Researcher: How does a nanobody grip a largely helical surface where hydrophobic side chains sit among charged and polar ones? That is the problem posed by this site on a Legionella sensory box histidine kinase/response regulator.

The target sequence, possibly a single domain, is: MKILIMDDSATARALFKACFRNKPNYEIIEAKQINEALEKAKMNQMDLIVLDYNMPDLTGSEVAQIMKKNGVKGQFVLLTANTQQSVIDEAKALGFLDVIEKPISPESIDSLLARLT

The starting nanobody is: QVQLVESGGGMVQPGGSLRLSCAASGFTIYNYLMSWVRRAPGKGPEWVSYIVARTGLTLYADSVKGRFTISRDNAKNTLYLQMNSLKPEDTALYYCARISPPIDGEDYWGQGTQVTVSS

Computed backbone of the complex, before any changes:
């Protein structure tokens, strides 16, 4: 199972990967910028696409919109430090599986993965 | 009422250039993800370029990278597409598009402007 994590923070990506230390059936693919994320999502069939919401040049919702217009398939999840209702509503309208509050934890990941099955 | 009016299309020889313009009204482009979309004969829509009007971030389809440049003028509420080194395969009807914010649920685009590249 392939999971893309897009976050401009290397620390956030490392924390995300650490939550999968005991989960060898998941391959974590990283991206820090939209060009990289789109290229990797086109090269690989992603089962889960995890997007940081607040990035310098665009939001995770904007990334999802671009990916969908470019034919990217998979389940989308939004990571955010701020769970304002407007962000949750954006994610719901775009059909995101979930919105997860940062910082992520092994428990958050276990809950998310249970929803995939 | 949301309107998008494209202009600047025409006939050009291979290797030529054209600049497309899109006048937007009824909304402020600053708040939106904007795009140029083309529809070639017998083909579905191809999203060739995007711009986040707020930040100026641009993205291009591989087929046009290095040849096309999207830009905007937020003060004039106008989107542009500079097309250089044009090829016969760039022949299409070109649309300016406002990508819907998620809650609104609907993309808007105009009637398009024809670009024809032929010897």
């Amino acid at each position: 199972m392939k999971i893309l994590i897009m976050d401009d923070s290397a620390t956030a990506r490392a924390l995300f990967k650490a939550c999968f230390r005991n989960k060898p059936n998941y391959e974590i693919i990283e991206a820090k910028q939209i060009n990289e994320a789109l290229e990797k999502a086109k090269m690989n069939q992603m089962d889960l696409i995890v997007l940081d919401y607040n990035m310098p040049d665009l939001t995770g919702s904007e990334v999802a919109q671009i990916m969908k217009k470019n034919g990217v398939k998979g389940q989308f999840v939004l990571l955010t430090a701020n769970t304002q209702q407007s962000v949750i509503d954006e994610a719901k309208a775009l059909g995101f599986l979930d919105v997860i509050e940062k910082p992520i934890s092994p428990e958050s990941i276990d809950s998310l993965l249970a929803r995939l099955t | 009422q949301v309107q998008l009016v494209e202009s600047g299309g025409g006939m050009v020889q291979p290797g030529g250039s054209l600049r497309l313009s899109c006048a937007a009204s009824g909304f402020t482009i600053y708040n939106y993800l904007m795009s140029w979309v083309r529809r070639a004969p017998g083909k579905g829509p191809e999203w060739v370029s995007y711009i986040v009007a707020r930040t100026g971030l641009t993205l291009y389809a591989d087929s046009v990278k290095g040849r096309f440049t999207i830009s905007r003028d937020n003060a004039k509420n106008t989107l542009y597409l500079q097309m250089n080194s044009l090829k016969p395969e760039d022949t299409a009807l070109y649309y300016c598009a406002r990508i819907s914010p998620p809650i609104d649920g609907e993309d808007y685009w105009g009637q398009g402007t024809q670009v024809t590249v032929s010897s």

Modeller: The structures here are computed, so every effect on binding is a prediction rather than a measurement. Numbering runs sequentially along each chain, without an antibody scheme. Each round makes replacements in the parent, the best binder so far.

Researcher: Binder L59 rests against target I34, N35 and I66, and binder I99 against target Q65. Does L59V+I99H make a better or a worse binder?

Modeller: A far worse one, by prediction. No reliable pose emerges. Valine may reach too little of the hydrophobic patch, or histidine may fit poorly, but the effects cannot be separated.

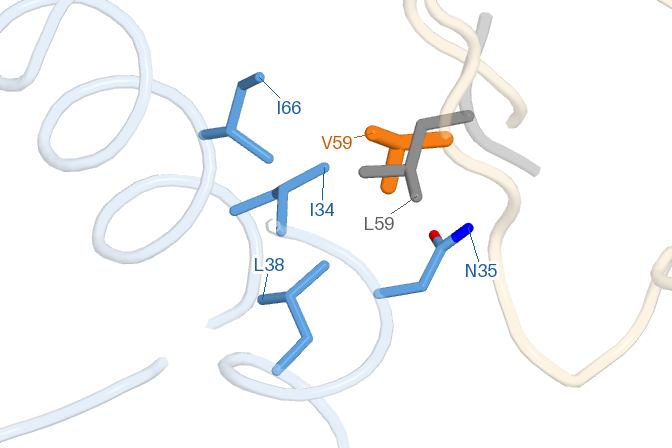
L59V near target I34, N35, L38 and I66, with the old side chain gray, the new one orange and target residues blue. In every panel, a dashed line is a polar contact in that particular model; only those that persist from model to model count as bonds in the text.

Researcher: Binder T55 touches target D57 and hydrogen-bonds to its backbone. Can I order T55F without losing binding?

Modeller: No, predicted binding drops sharply, and the binder has no convincing placement. Phenylalanine lacks threonine's hydroxyl and is probably too bulky beside this target loop.

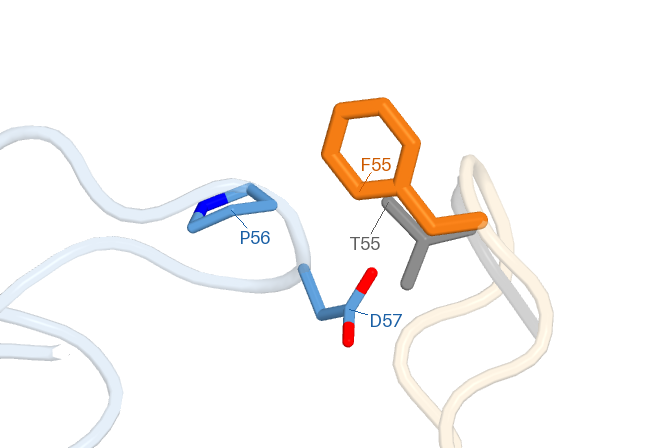
T55F beside target P56 and D57.

Researcher: Binder Y50 contacts target I66, and binder P102 meets target E90 and L94. I need something at least as good as the parent. Does Y50Q+P102M clear that bar?

Modeller: No, it is predicted to fall far short, with no trustworthy complex to inspect. Losing the aromatic ring or changing the shape of CDR3 could each be responsible.

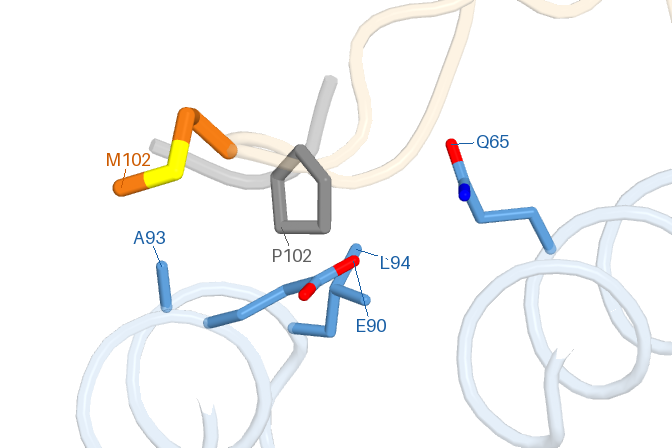
P102M with target Q65, E90, A93 and L94.

Researcher: Binder D107 forms a salt bridge with target K69. Assess whether D107S damages binding.

Modeller: It doesn't; predicted binding improves, and this becomes the parent. S107 hydrogen-bonds to target K69, while binder I103 gains packing on target A64 and K68 and a backbone-to-backbone hydrogen bond with L94. Giving up the salt bridge may let CDR3 settle more favorably.

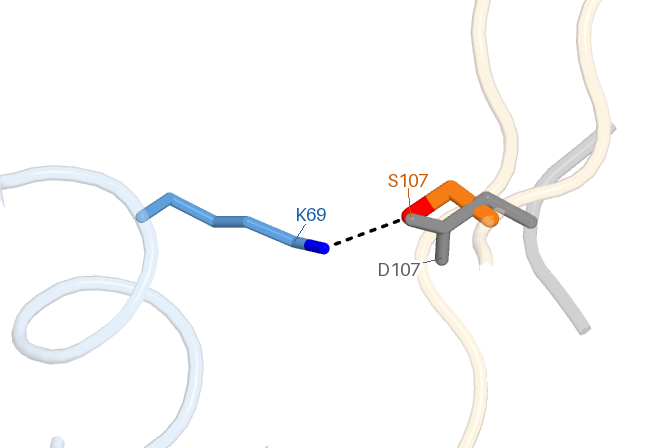
D107S next to target K69.

Researcher: Binder Y50 now lies against target I66 and K69 and hydrogen-bonds to N70. Is the binder better or worse with Y50E?

Modeller: Worse, in the prediction. E50 forms a salt bridge with target K69 but loses the ring's contacts. Despite some new packing elsewhere, binder I103 also leaves target A64 and K68. A charge pair apparently cannot replace broad nonpolar contact here.

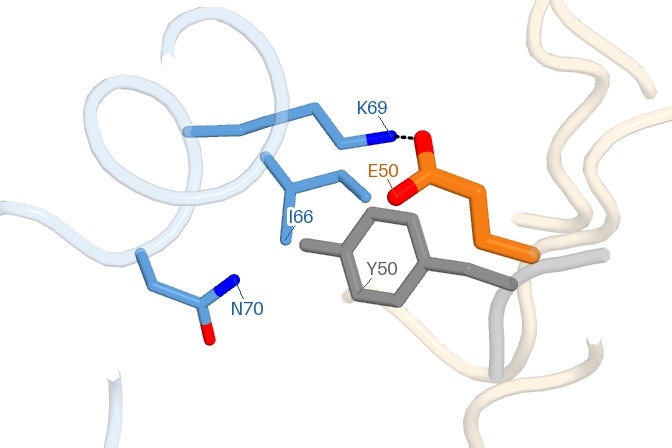
Y50E among target I66, K69 and N70.

Researcher: Binder P102 touches target L94. Binder I103 bonds to that residue's backbone and packs against target A64, K68, L94 and F96. Is P102S+I103K safe to order?

Modeller: No, binding is expected to drop. Both new residues hydrogen-bond to the backbone of target A93, and K103 lies against target L94 and G95. Lysine may suit isoleucine's hydrophobic niche poorly, though serine could share the blame.

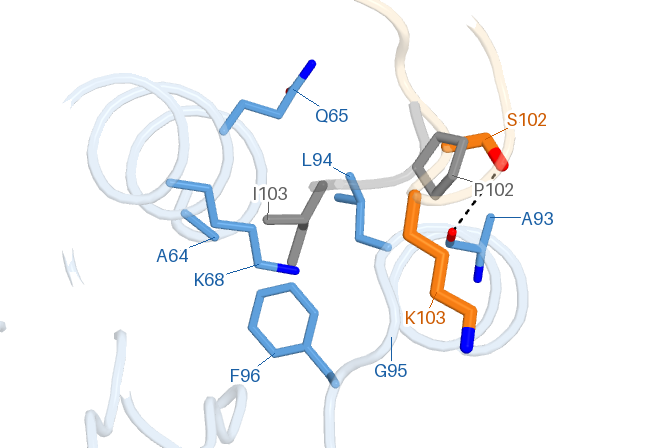
P102S+I103K with target A64, K68, A93, L94, G95 and F96.

Researcher: Binder L33, in CDR1, leans on target I66. Does L33I at least match the parent?

Modeller: No, it falls short in the model. I33 touches target E62, Q65 and I66, while binder V52 loses target E62. Branching closer to the backbone may disturb the neighboring packing.

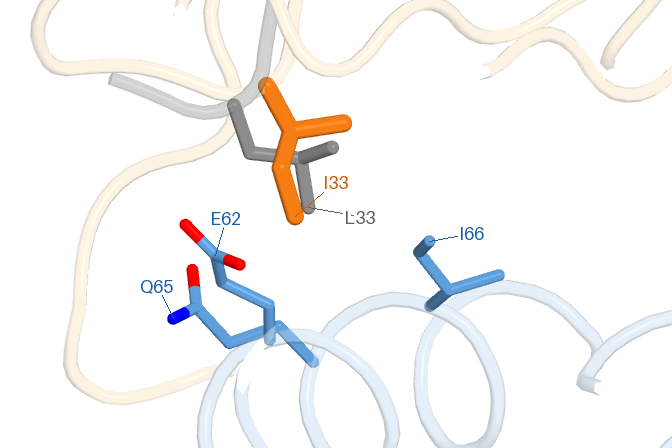
L33I facing target E62, Q65 and I66.

Researcher: Binder L57, in CDR2, contacts target D57. Does L57Y harm binding?

Modeller: It doesn't; predicted binding is stable, and the parent stays. Y57 reaches target I34 and L58 as well as D57, but the wider contact brings no evident benefit.

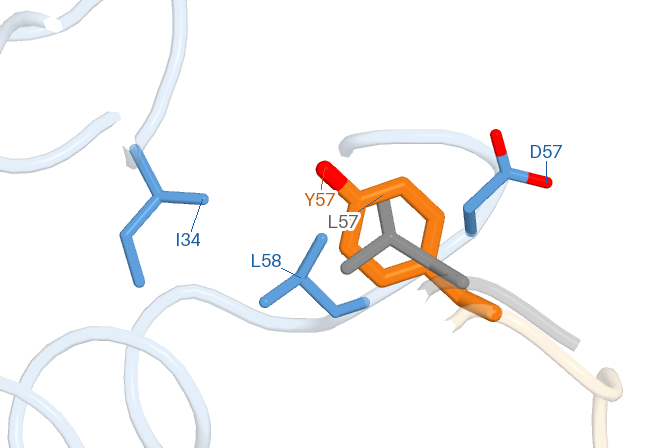
L57Y alongside target I34, D57 and L58.

Researcher: Binder Y50, in CDR2, still covers target I66 and K69 and bonds to N70. Does Y50W give a better or a worse binder?

Modeller: A better one, as computed, so it joins D107S in the parent. W50 keeps the packing on target I66 and K69 without the hydrogen bond, and binder P101 loses target L94. The larger ring probably covers the isoleucine and the lysine's hydrocarbon stem more effectively.

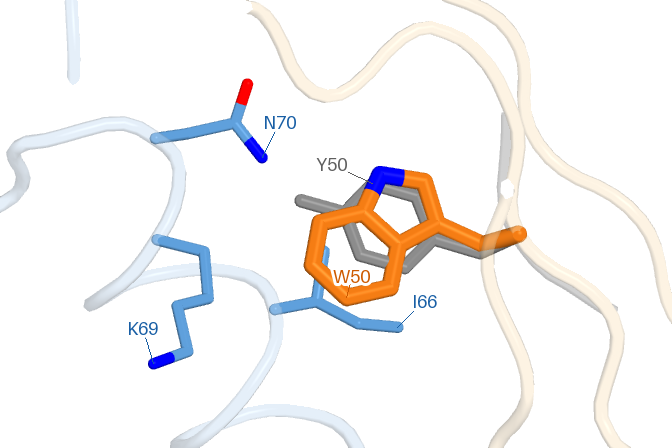
Y50W by target I66, K69 and N70.

Researcher: In this parent, binder L57 touches target D57 and L58. Can I order L57Y without sacrificing binding?

Modeller: Yes, binding is expected to hold steady. Y57 adds target I34 to those contacts, suggesting room for a ring but little reward. The replacement is not carried forward.

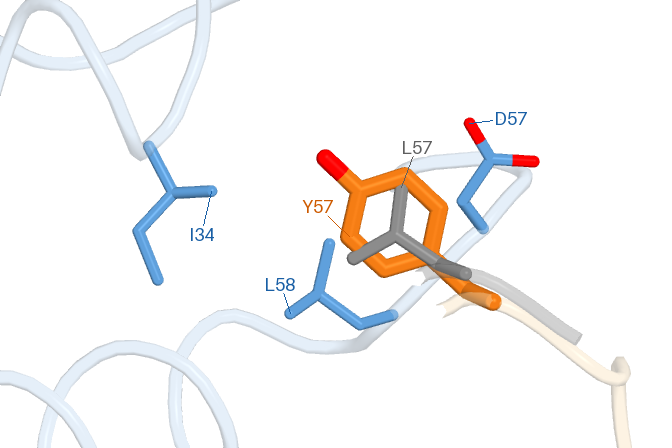
L57Y near target I34, D57 and L58.

Researcher: Binder L57 has those same contacts, and the backbone of binder P101 hydrogen-bonds to target S61. Is L57Y+P101N at least as good as the parent?

Modeller: Yes, it is predicted to match the parent, which stays. Y57 again adds target I34, while N101 loses the hydrogen bond and only grazes target L94. That bond seems dispensable in this setting.

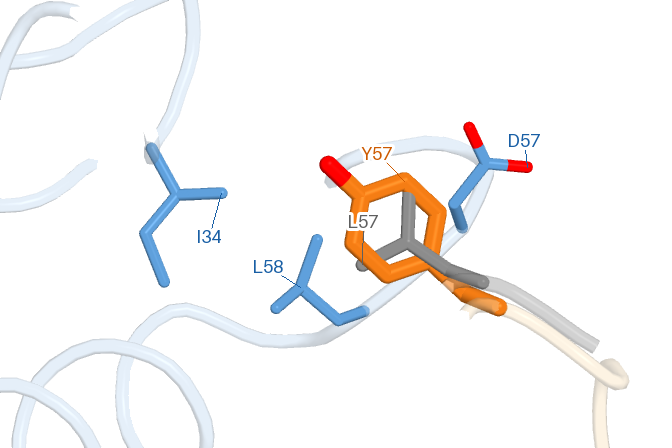
L57Y with target I34, D57 and L58.

Researcher: Binder L33 now contacts target E62 and I66, and binder P101 retains its bond to target S61. Assess whether L33I+P101N damages binding.

Modeller: It does; modelled binding suffers badly. I33 keeps leucine's partners, and N101 merely brushes target Q65 and L94. Binder W50 shifts from target I66 and K69 to N70, and binder I99 loses target Q65. Earlier rounds make L33I the likelier cause, though the combination may matter.

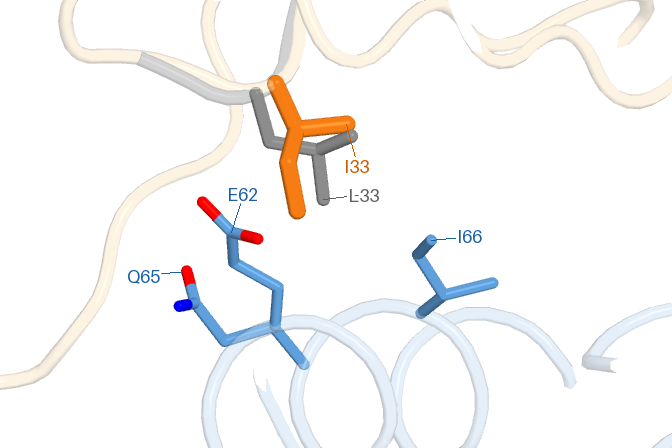
L33I beside target E62, Q65 and I66.

Researcher: With binder L33 still against target E62 and I66, does L33W make things better or worse?

Modeller: Far worse, the prediction says, and no dependable pose is found. Tryptophan is probably too large for the space against this helix.

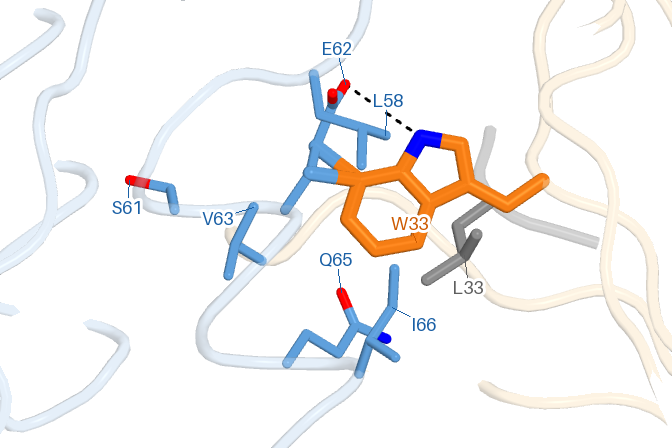
L33W amid target L58, S61, E62, Q65 and I66.

Researcher: Binder W50 covers target I66 and K69, while binder S100 hardly reaches target Q65. Can I order W50Y+S100T and keep binding?

Modeller: No, expect a steep drop. Y50 touches target I66 and regains the bond to N70 but misses K69, while T100 remains marginal. This fits a preference for tryptophan, although threonine may also strain CDR3.

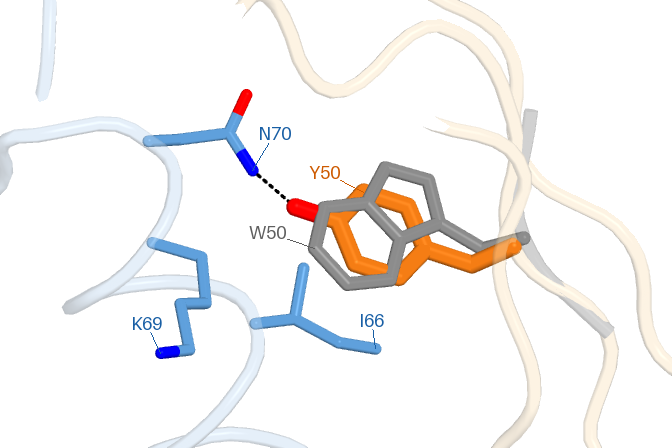
W50Y against target I66, K69 and N70.

Researcher: Binder V52 contacts target E62, and binder P102 contacts target L94. Does V52I+P102D meet the parent's standard?

Modeller: Yes, and it is predicted to surpass it, so both replacements enter the parent. I52 reaches target L58 as well as E62. The backbones of binder D102 and G105 hydrogen-bond to target Q65, and binder I103 gains target S61, though binder L57 loses target L58. Fuller packing, a freer CDR3 or both could explain the gain.

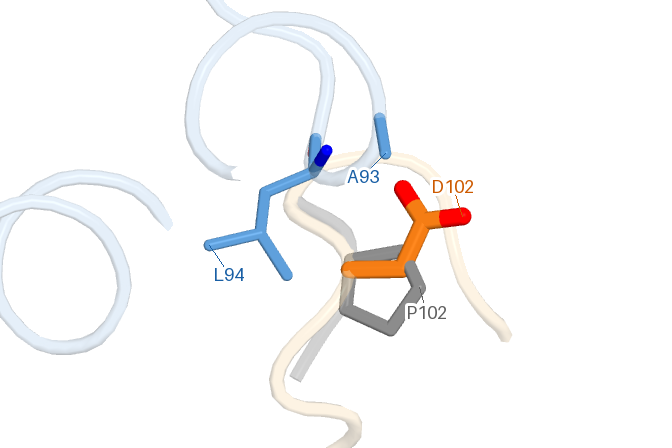
P102D near target A93 and L94.

Researcher: Binder I99 packs against target Q65, which also bonds to the backbone of binder D102. Is I99P+D102P better or worse?

Modeller: Much worse, by prediction. P99 scarcely meets target Q65, and P102 only skims target A93. Binder S100 loses its backbone bond to target Q65, and binder W50 loses target K69. Proline restricts the backbone and lacks an amide hydrogen, so the pair probably disrupts the loop's fit.

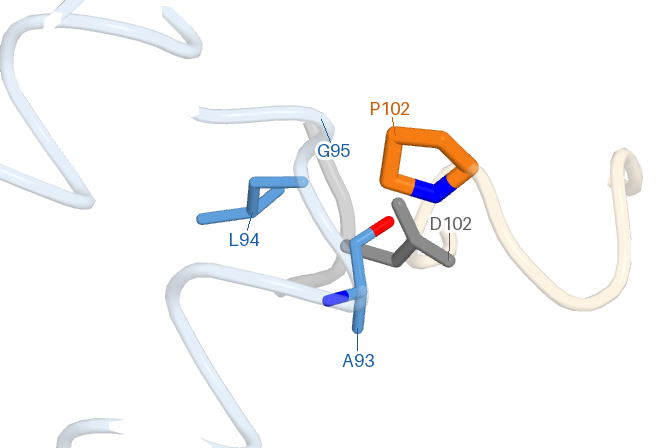
D102P near target A93, L94 and G95, with the old binder laid onto the new pose.

Researcher: Binder I103 nestles among target S61, A64, F76, G95 and F96, with a backbone bond to L94. Binder S107 just brushes target K69. Can I order I103H+S107Y without a loss?

Modeller: No, computed binding falls heavily, leaving no credible pose. Polar histidine may fit the hydrophobic niche badly, or tyrosine may crowd the loop's base.

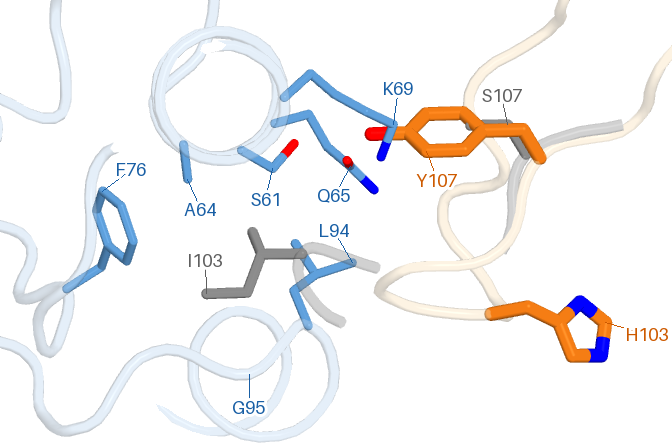
I103H+S107Y laid onto the earlier design's pose, near target S61, A64, K69, F76 and L94.

Researcher: Binder L33 continues to touch target E62 and I66. Does L33I alone equal the present parent?

Modeller: No, it falls far short in the prediction. I33 adds target Q65, and binder G105 and S107 gain bonds to target K69. However, binder I99 and S100 lose their hold on target Q65, and binder P101 its bond to target S61. The altered branching seems to displace CDR3.

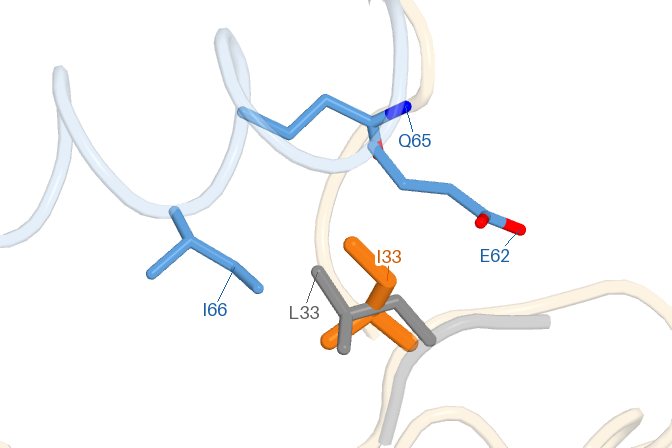
L33I with target E62, Q65 and I66.

Researcher: Binder L33 has those same partners, and binder L57 rests on target D57. Assess whether L33H+L57F damages binding.

Modeller: It does; predicted binding suffers greatly, and no reliable complex results. Since binder position 57 tolerates tyrosine in earlier parents, histidine is the stronger suspect, but neither replacement is isolated.

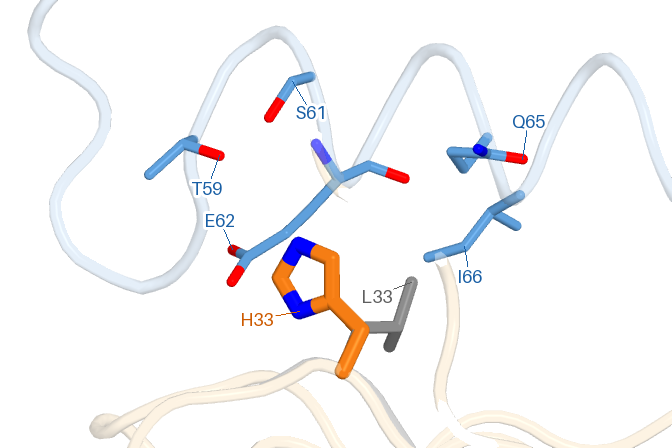
L33H laid onto the earlier design's pose, near target T59, S61, E62, Q65 and I66.

Researcher: Which design comes out best overall?

Modeller: The one carrying Y50W+V52I+P102D+D107S. It is predicted to bind far better than the start, with moderate confidence in its modelled interface.

Its sequence is: QVQLVESGGGMVQPGGSLRLSCAASGFTIYNYLMSWVRRAPGKGPEWVSWIIARTGLTLYADSVKGRFTISRDNAKNTLYLQMNSLKPEDTALYYCARISPDIDGESYWGQGTQVTVSS

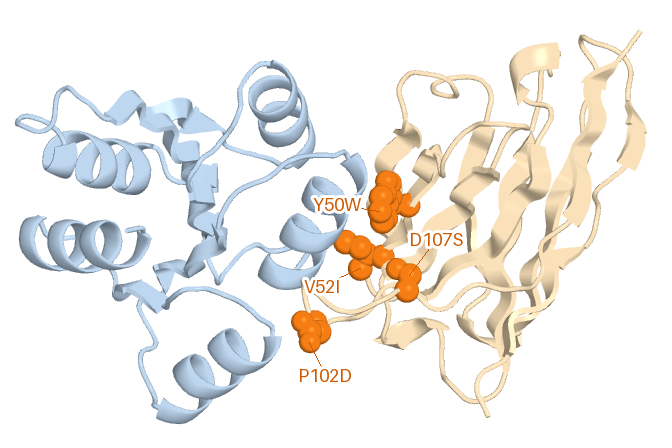
The whole final complex, with the target pale blue, the binder pale orange and side chains that differ from the start as orange spheres.

Researcher: What does this target want from a binder?

Modeller: The predictions favor well-shaped nonpolar cover for target I66 and K69: tryptophan at binder position 50 and leucine at 33, supported by W47 and L59. In CDR2, they favor keeping small, polar T55 against target D57, while binder position 57 accepts leucine or tyrosine. Binder I52 adds packing, although its benefit cannot be separated from that of D102.

In CDR3, they favor hydrophobic I103 near target A64, F76 and F96, small S107, and a loop that brings I99 and its own backbone against target Q65. Binder R54 and D104 form salt bridges with target E62 and K68 respectively, but no round tests them.

The predictions argue against isoleucine or rings at binder position 33, phenylalanine at 55 and glutamate at 50. On the weaker evidence of paired replacements, they also disfavor polar residues at 103 and prolines at 99 and 102 together. An added contact is worth judging by what it displaces elsewhere in the interface.